# Designing a minibinder against Endonuclease V

This site on Endonuclease V, a nucleic acid repair enzyme, poses a problem of mixed chemistry. A strand carrying Y157 and a helix carrying P191, W196 and M198 offer nonpolar surface, but acidic residues, serines and backbone groups lie close by. A binder has to cover the greasy parts without leaving the polar ones buried and unpaired.

All structures and binding changes described here came from computer predictions, not laboratory measurements.

Target sequence: MQVCQRHAWQVTPAEAQAIQRSLAGQVSRKDEVGSLRLVAGVDISSDRASGMAAAAAVVLAYPQMTVVERSVVRQKVDFPYIPGLLSFREAPLILAACEKLDRTPDLILVDGQGVAHPRRLGLASHIGLLLDLPTIGCAKSLLCGTHGPLGDEAGSYAEISDDGEVIGAALRTKQGVRPLYVSVGHKVDLPSAVSWVMACCRGYRMPEPTRLAHLTAGGGLSSGSAANRERQPVGPI

Starting binder, 80 residues: NDAEERKEFNKKLNKFLQFLQEVTLGDKTIEEAKKLRREYLAMARKIRKKSNPSQKKSLDFQERVFEHMYKKAIKFLEKQ

Structure prediction before any mutation:
């Protein structure tokens, strides 16, 4: 899978924000997902003490949700953890994991924001632009905007608005658990994003692609911390 | 009761949305989609009657999502 180089990653926080403002207008909020046959999840796990991180990309067959491919990359990360600039810390390694995939997914679910972001360029949107692929942000917490009351029942969802703009949806993916915050990454519309996330859930708060990517990234970090004894993903397909 | 009825409504809504997204897999018909929409609208009317203003706002958003997905599904099926 190919990554479109668009800018340097070793930048100041001010330069990072300028890059975000420059790229935000290139995000497409139009649905370009055709038939969904391959859905991927991406995630990163990091250790702040060592500065090491492991990123994972996991490709699943839809609707079976069986793993057909995965990749793991380990590397030190230098960019500081700054809310609103997460992609400058995480995207380089996530993109490296995606680049190692032989298969090109039809859609990528990302643990992070899409357009539900102060400059409308969260991690999912940044990754989607650089891969030129449809992406959806599936975040565990709200970064900006507000939403009204959300029902307790699985399948309930409510609009997230910021400055009069609809930027995402709060979803109750599992009864009684904290909602998932869904936003367009790139090349999807919000109704489709909400529907795809719900279609990818299999009894957990997180949809299967992001859940399995999270587990794979965590396993990769543990292996990497053990002095490069294991450079393998959590398991072969 | 009302909680169980809303749980069942949301469960059916998710099933309907999944159906509409999967029309590109080639095993769905326009007649099935139209029947599905009639069922959804009937259930939504019943739930709306029992809903407070905040719940009605959520139902309005859900209806926009459903109708958007329905239009896309019909457009695809009409081109087959």

The starting binder engaged the target with two helices. Helix 1 ran from the target's A154 past M198 and W196 to the loop residues S35, R37 and Y62. Helix 3 lay against the target's Y157 strand and P191, with salt bridges to E159, D189 and D31. Each trial made one or more swaps in the incumbent, the best design up to that point, and was compared with it.

## Trial 1: M69F

The binder's M69, in helix 3, rested against the target's S192. Swapping it for phenylalanine was predicted to diminish binding sharply, and the starting design stayed. The variant had no reliable placement on the target. A rigid ring may have fitted poorly where a flexible chain had lain close to the target's helix.

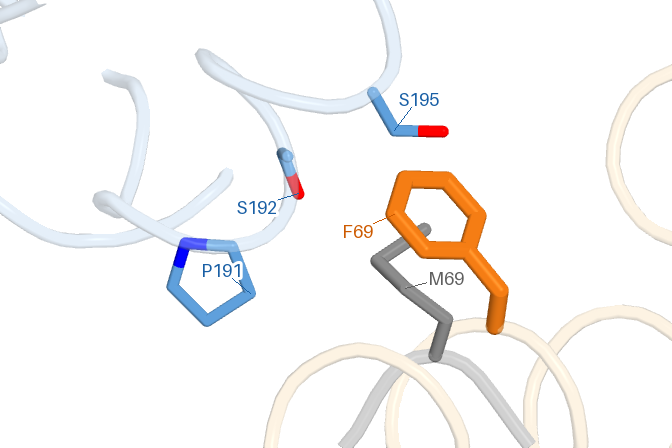
M69F beside the target's P191, S192 and S195, with the old side chain in gray, the new one in orange and target residues in blue. In every panel, a dashed line is a polar contact in that particular model; the text counts only contacts that most of the models share.

## Trial 2: F61K

F61, in binder helix 3, covered the target's Y157, A158, E159 and A169. Lysine here was expected to hurt badly and was dropped. No dependable complex emerged. Although the target's E159 offered an opposite charge, that probably could not repay the loss of a broad nonpolar face.

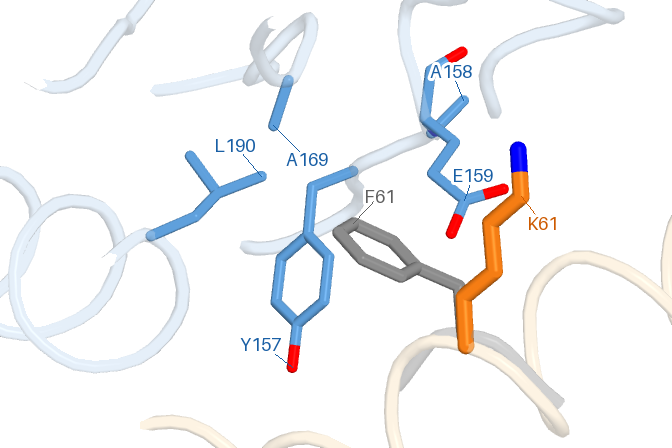
F61K overlaid on the incumbent's pose, with target residues Y157, A158, E159, A169 and L190.

## Trial 3: L13H

L13, in binder helix 1, only grazed the target's Y157. Histidine was predicted to boost binding, and this variant became the incumbent. H13 hydrogen-bonded to Y157, while the binder's Q21 gained a bond to the backbone of target S195. A polar ring apparently made better use of the tyrosine than a leucine that scarcely reached it.

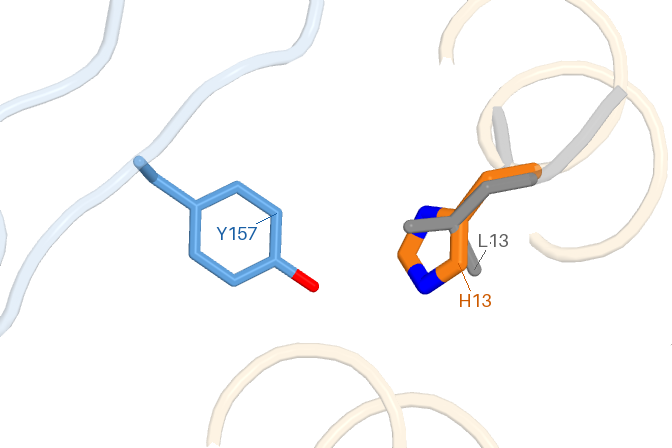
L13H next to the target's Y157.

## Trial 4: S58N

The binder's S58, in helix 3, also made only faint contact with target Y157. The swap to asparagine was expected to help greatly and was carried forward. N58 hydrogen-bonded to the backbone of target P149 and lay against A158, and the binder's M69 gained contact with target P191. The longer amide probably reached a loop that serine could not, securing this part of the helix.

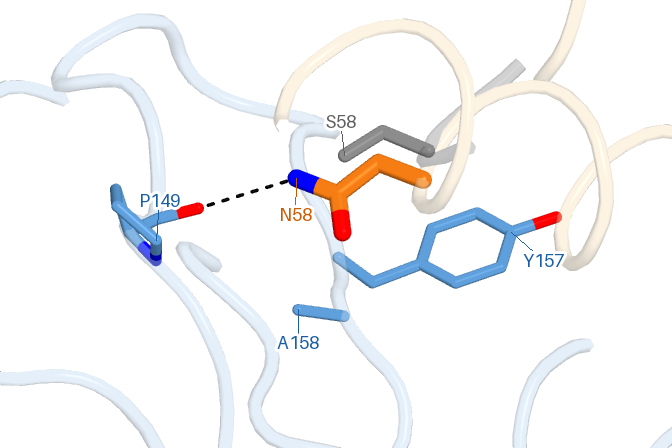
S58N among the target's P149, Y157 and A158.

## Trial 5: Q62L

The binder's Q62 lay against the target's Y157. Leucine was predicted to be very harmful, so the incumbent stood. The model could not settle on a bound arrangement. Leucine might seem a natural partner for tyrosine, but this spot may have needed glutamine's unbranched shape or polar tip.

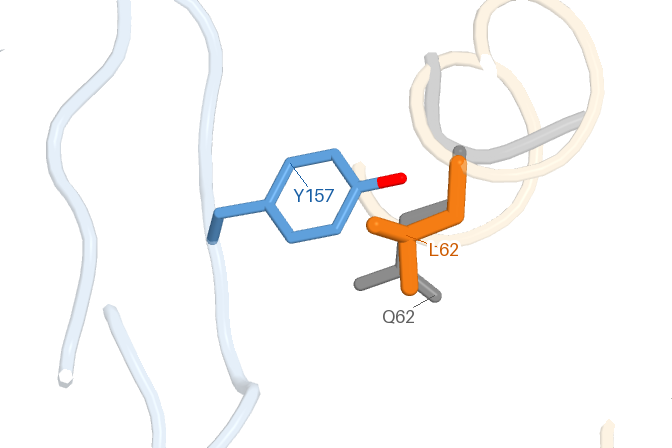
Q62L overlaid on the incumbent's pose, beside target Y157.

## Trial 6: A3G, L17I and F61H

In binder helix 1, A3 brushed the target's E153, and L17 brushed Y157 and S195. F61 covered its strand patch and by now also touched target L190. Together the swaps were predicted to diminish binding severely, and none was kept. No trustworthy pose remained. A smaller, more polar ring at 61 was a plausible cause, but glycine and isoleucine could also have unsettled helix 1.

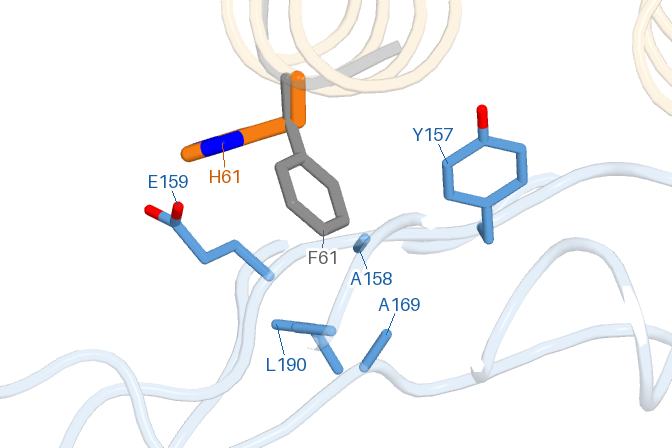
F61H overlaid on the incumbent's pose, with target residues Y157, A158, E159, A169 and L190.

## Trial 7: E22R

The binder's E22, in helix 1, leaned on the target's Y62 and hydrogen-bonded to it. Reversing the charge was expected to hurt a great deal, and glutamate stayed. The variant's position on the target was uncertain. Arginine cannot accept a hydrogen bond from a tyrosine hydroxyl as a carboxylate can, which may explain the loss.

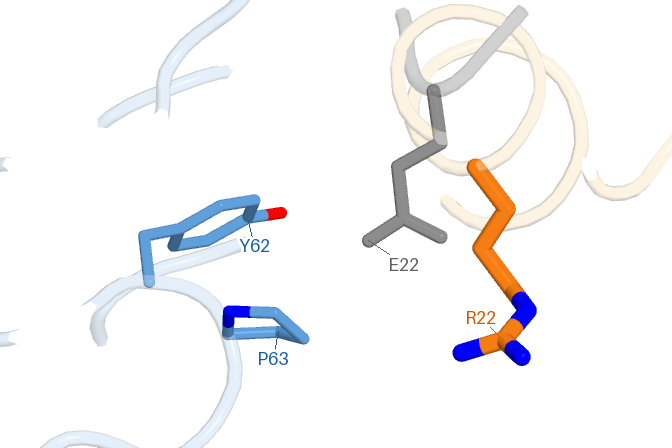
E22R near the target's Y62 and P63.

## Trial 8: N14Q, K15E and Q18T

Along binder helix 1, N14 touched the target's M198, K15 had no lasting target contact, and Q18 skimmed Y62. The trio was predicted to be helpful and entered the incumbent. Q14 still met M198, E15 remained free of the target, and T18 lightly touched Y62 and A199. Farther along, the binder's Q21 bonded to the backbone of target S192, and T24 gained contact with target G34. The helix may have seated better, but no single swap could be credited.

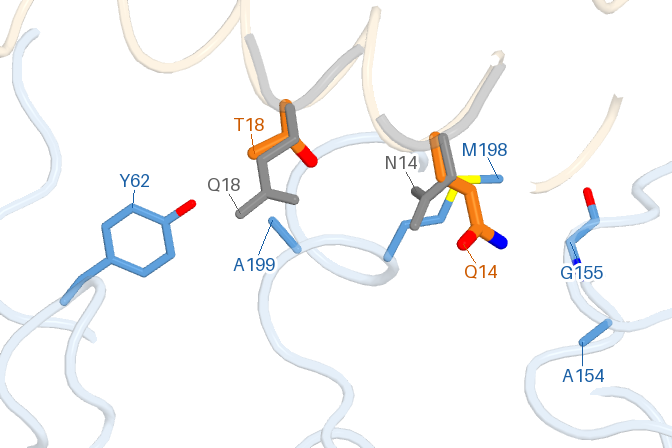
N14Q and Q18T with the target's Y62, A154, G155, M198 and A199.

## Trial 9: N10K, L25Y and F61I

The binder's N10 touched target G155 and hydrogen-bonded to S156 and the A154 backbone. L25 rested on target R37 and Y62, and F61 on its usual patch. Replacing all three was predicted to be highly harmful, leaving the incumbent unchanged. No convincing complex was found. Three established contacts had been disturbed at once, so the blame could not be divided.

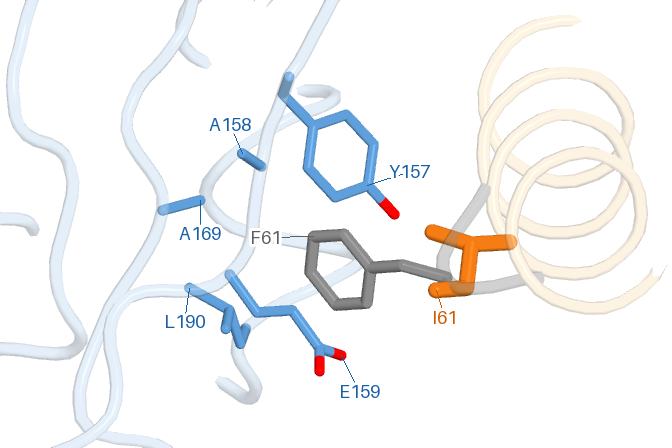
F61I with the target's Y157, A158, E159, A169 and L190.

## Trial 10: M69E

The binder's M69 now lay across the target's P191 and S192. With glutamate there, binding was predicted to diminish steeply, and the swap was discarded. E69 hydrogen-bonded to S192 and touched S195, but no longer covered P191. The binder's Q21, E22 and T24 each lost a contact as well. One new hydrogen bond probably could not offset placing a charge on this surface. Taken with M69F, this suggested a need for both flexibility and nonpolar character.

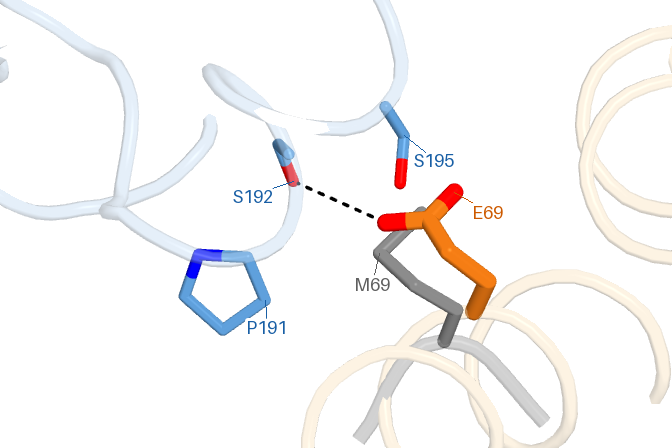
M69E beside the target's P191, S192 and S195.

## Trial 11: Q14M

The binder's Q14 sat against the target's M198. Methionine was predicted to be harmless but brought no clear gain, so Q14 remained. M14 reached target G155 and Y157 as well as M198, and the binder's Q21 gained contact with S192. However, the binder's K7 lost contact with target E153, and L25 with R37. The gains and losses may simply have cancelled.

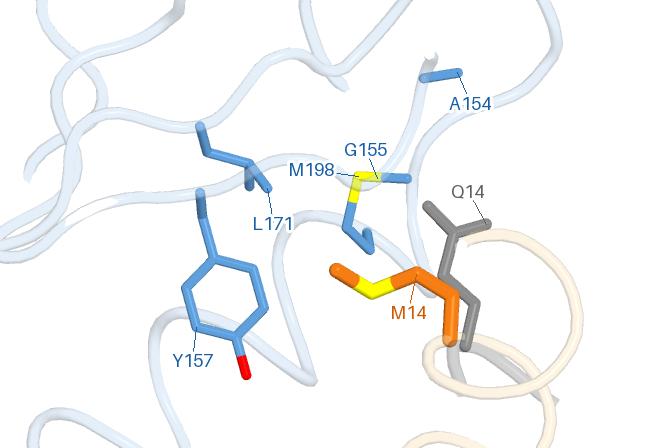
Q14M among the target's A154, G155, Y157, L171 and M198.

## Trial 12: L17T, N58I and M69I

The binder's L17 lightly touched target Y157, S195 and M198. N58 held the P149 backbone and met A158, while M69 covered P191 and S192. This set was expected to hurt considerably and was not adopted. All three new residues made only glancing contacts, the bond to P149 vanished, and the binder's F61 lost touch with target A158 and L190. Side chains branched near the backbone may have lacked the necessary reach, though their separate effects were unresolved.

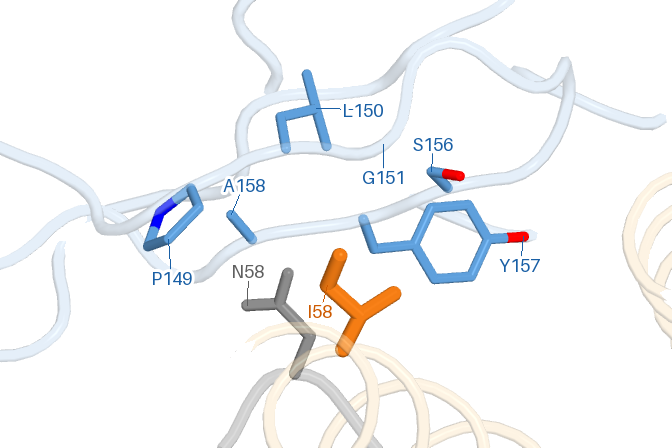
N58I with the target's P149, L150, G151, S156, Y157 and A158.

## Trial 13: A3K, Q14R and Q21L

In binder helix 1, A3 grazed target E153 and Q14 touched M198. Q21 lay on target S195 and W196 and bonded to the S192 backbone. The combination was predicted to boost binding and became the incumbent. K3 settled against E153, R14 kept the M198 contact, and L21 stayed on S195 and W196 without the hydrogen bond. Leucine against tryptophan and lysine near glutamate were both plausible contributors, but neither was tested alone.

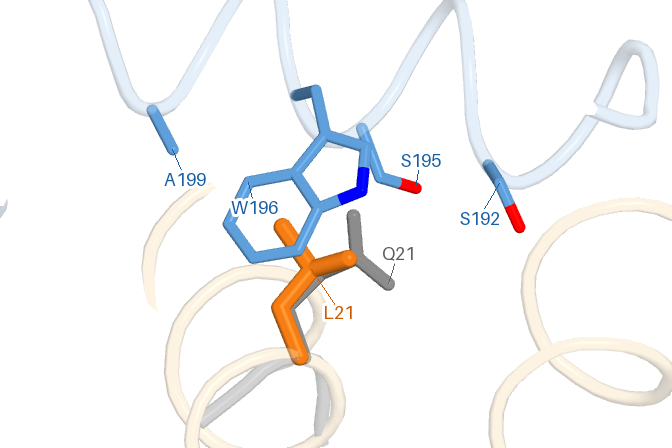
Q21L against the target's S192, S195, W196 and A199.

## Trial 14: E22F, V65D and M69L

The binder's E22 bonded to target Y62, V65 sat between target Y157 and P191, and M69 covered P191 and S192. These swaps were predicted to be strongly harmful, and the incumbent held. The variant could not be placed with confidence. Burying aspartate between two rings was probably costly, although losing the E22 bond or reshaping position 69 could also have mattered.

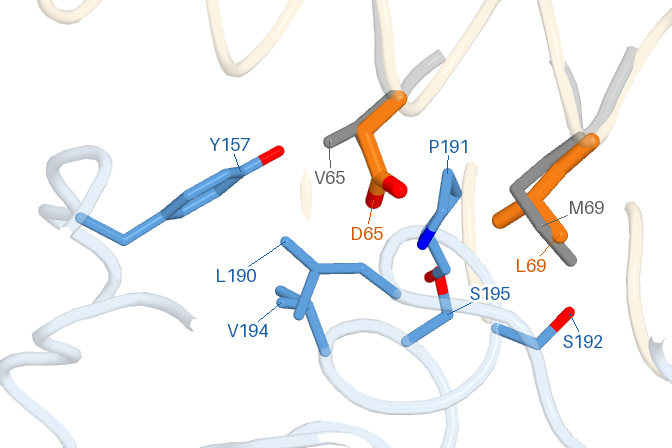
V65D and M69L overlaid on the incumbent's pose, with target residues Y157, L190, P191, S192, V194 and S195.

## Trial 15: Q62W

The binder's Q62 lay on target Y157 and by now also hydrogen-bonded to its backbone. Tryptophan was expected to hurt substantially and was rejected. The binder shifted, with W62 bonding to the backbone of target G155 and touching V194 and M198. Binder residues T24, Q55 and N58 gained contacts, but K7 lost target E153, and N10 lost both its A154 bond and its contact with G155. The bulky ring probably forced a poorer fit. Like leucine, it could not reproduce glutamine's slim, polar shape.

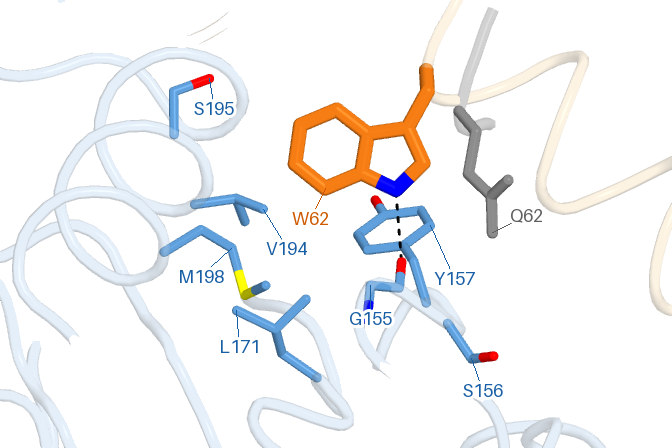
Q62W among the target's G155, S156, Y157, L171, V194, S195 and M198.

## The best design

The incumbent from trial 13 was the best overall, with a confidently modelled interface and far better predicted binding than the start. It carried A3K, L13H, N14R (by way of glutamine), K15E, Q18T, Q21L and S58N.

Final sequence: NDKEERKEFNKKHREFLTFLLEVTLGDKTIEEAKKLRREYLAMARKIRKKSNPSQKKNLDFQERVFEHMYKKAIKFLEKQ

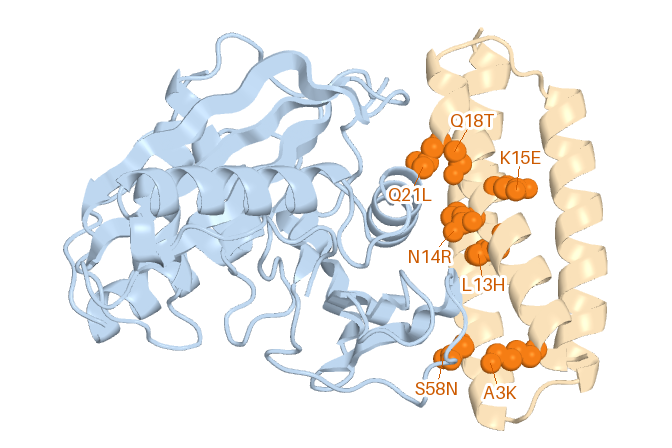
The whole final complex, with the target in pale blue, the binder in pale orange and side chains that differ from the start as orange spheres.

## What this target wants

On binder helix 3, the predictions favored phenylalanine at 61 over the target's strand patch and flexible methionine at 69 over P191 and S192, with nonpolar V65 between them. Amides suited the neighboring backbone groups, with N58 reaching target P149 and Q62 reaching Y157. The binder's R64, H68 and K72 paired with the target's acidic E159, D189 and D31, but were never varied.

On helix 1, the predictions favored histidine at 13 for target Y157 and glutamate at 22 for target Y62. N10 supplied hydrogen bonds to the target's A154 and S156, and position 14 accepted several side chains against M198. K3 and L21 had support only as part of a group.

The modelling argued against lysine at 61, a ring or an acid at 69, leucine or tryptophan at 62, and arginine at 22. Both gains traceable to a single swap came from giving a weakly engaged position a polar side chain that could reach a hydrogen-bond partner, while leaving the established contacts in place.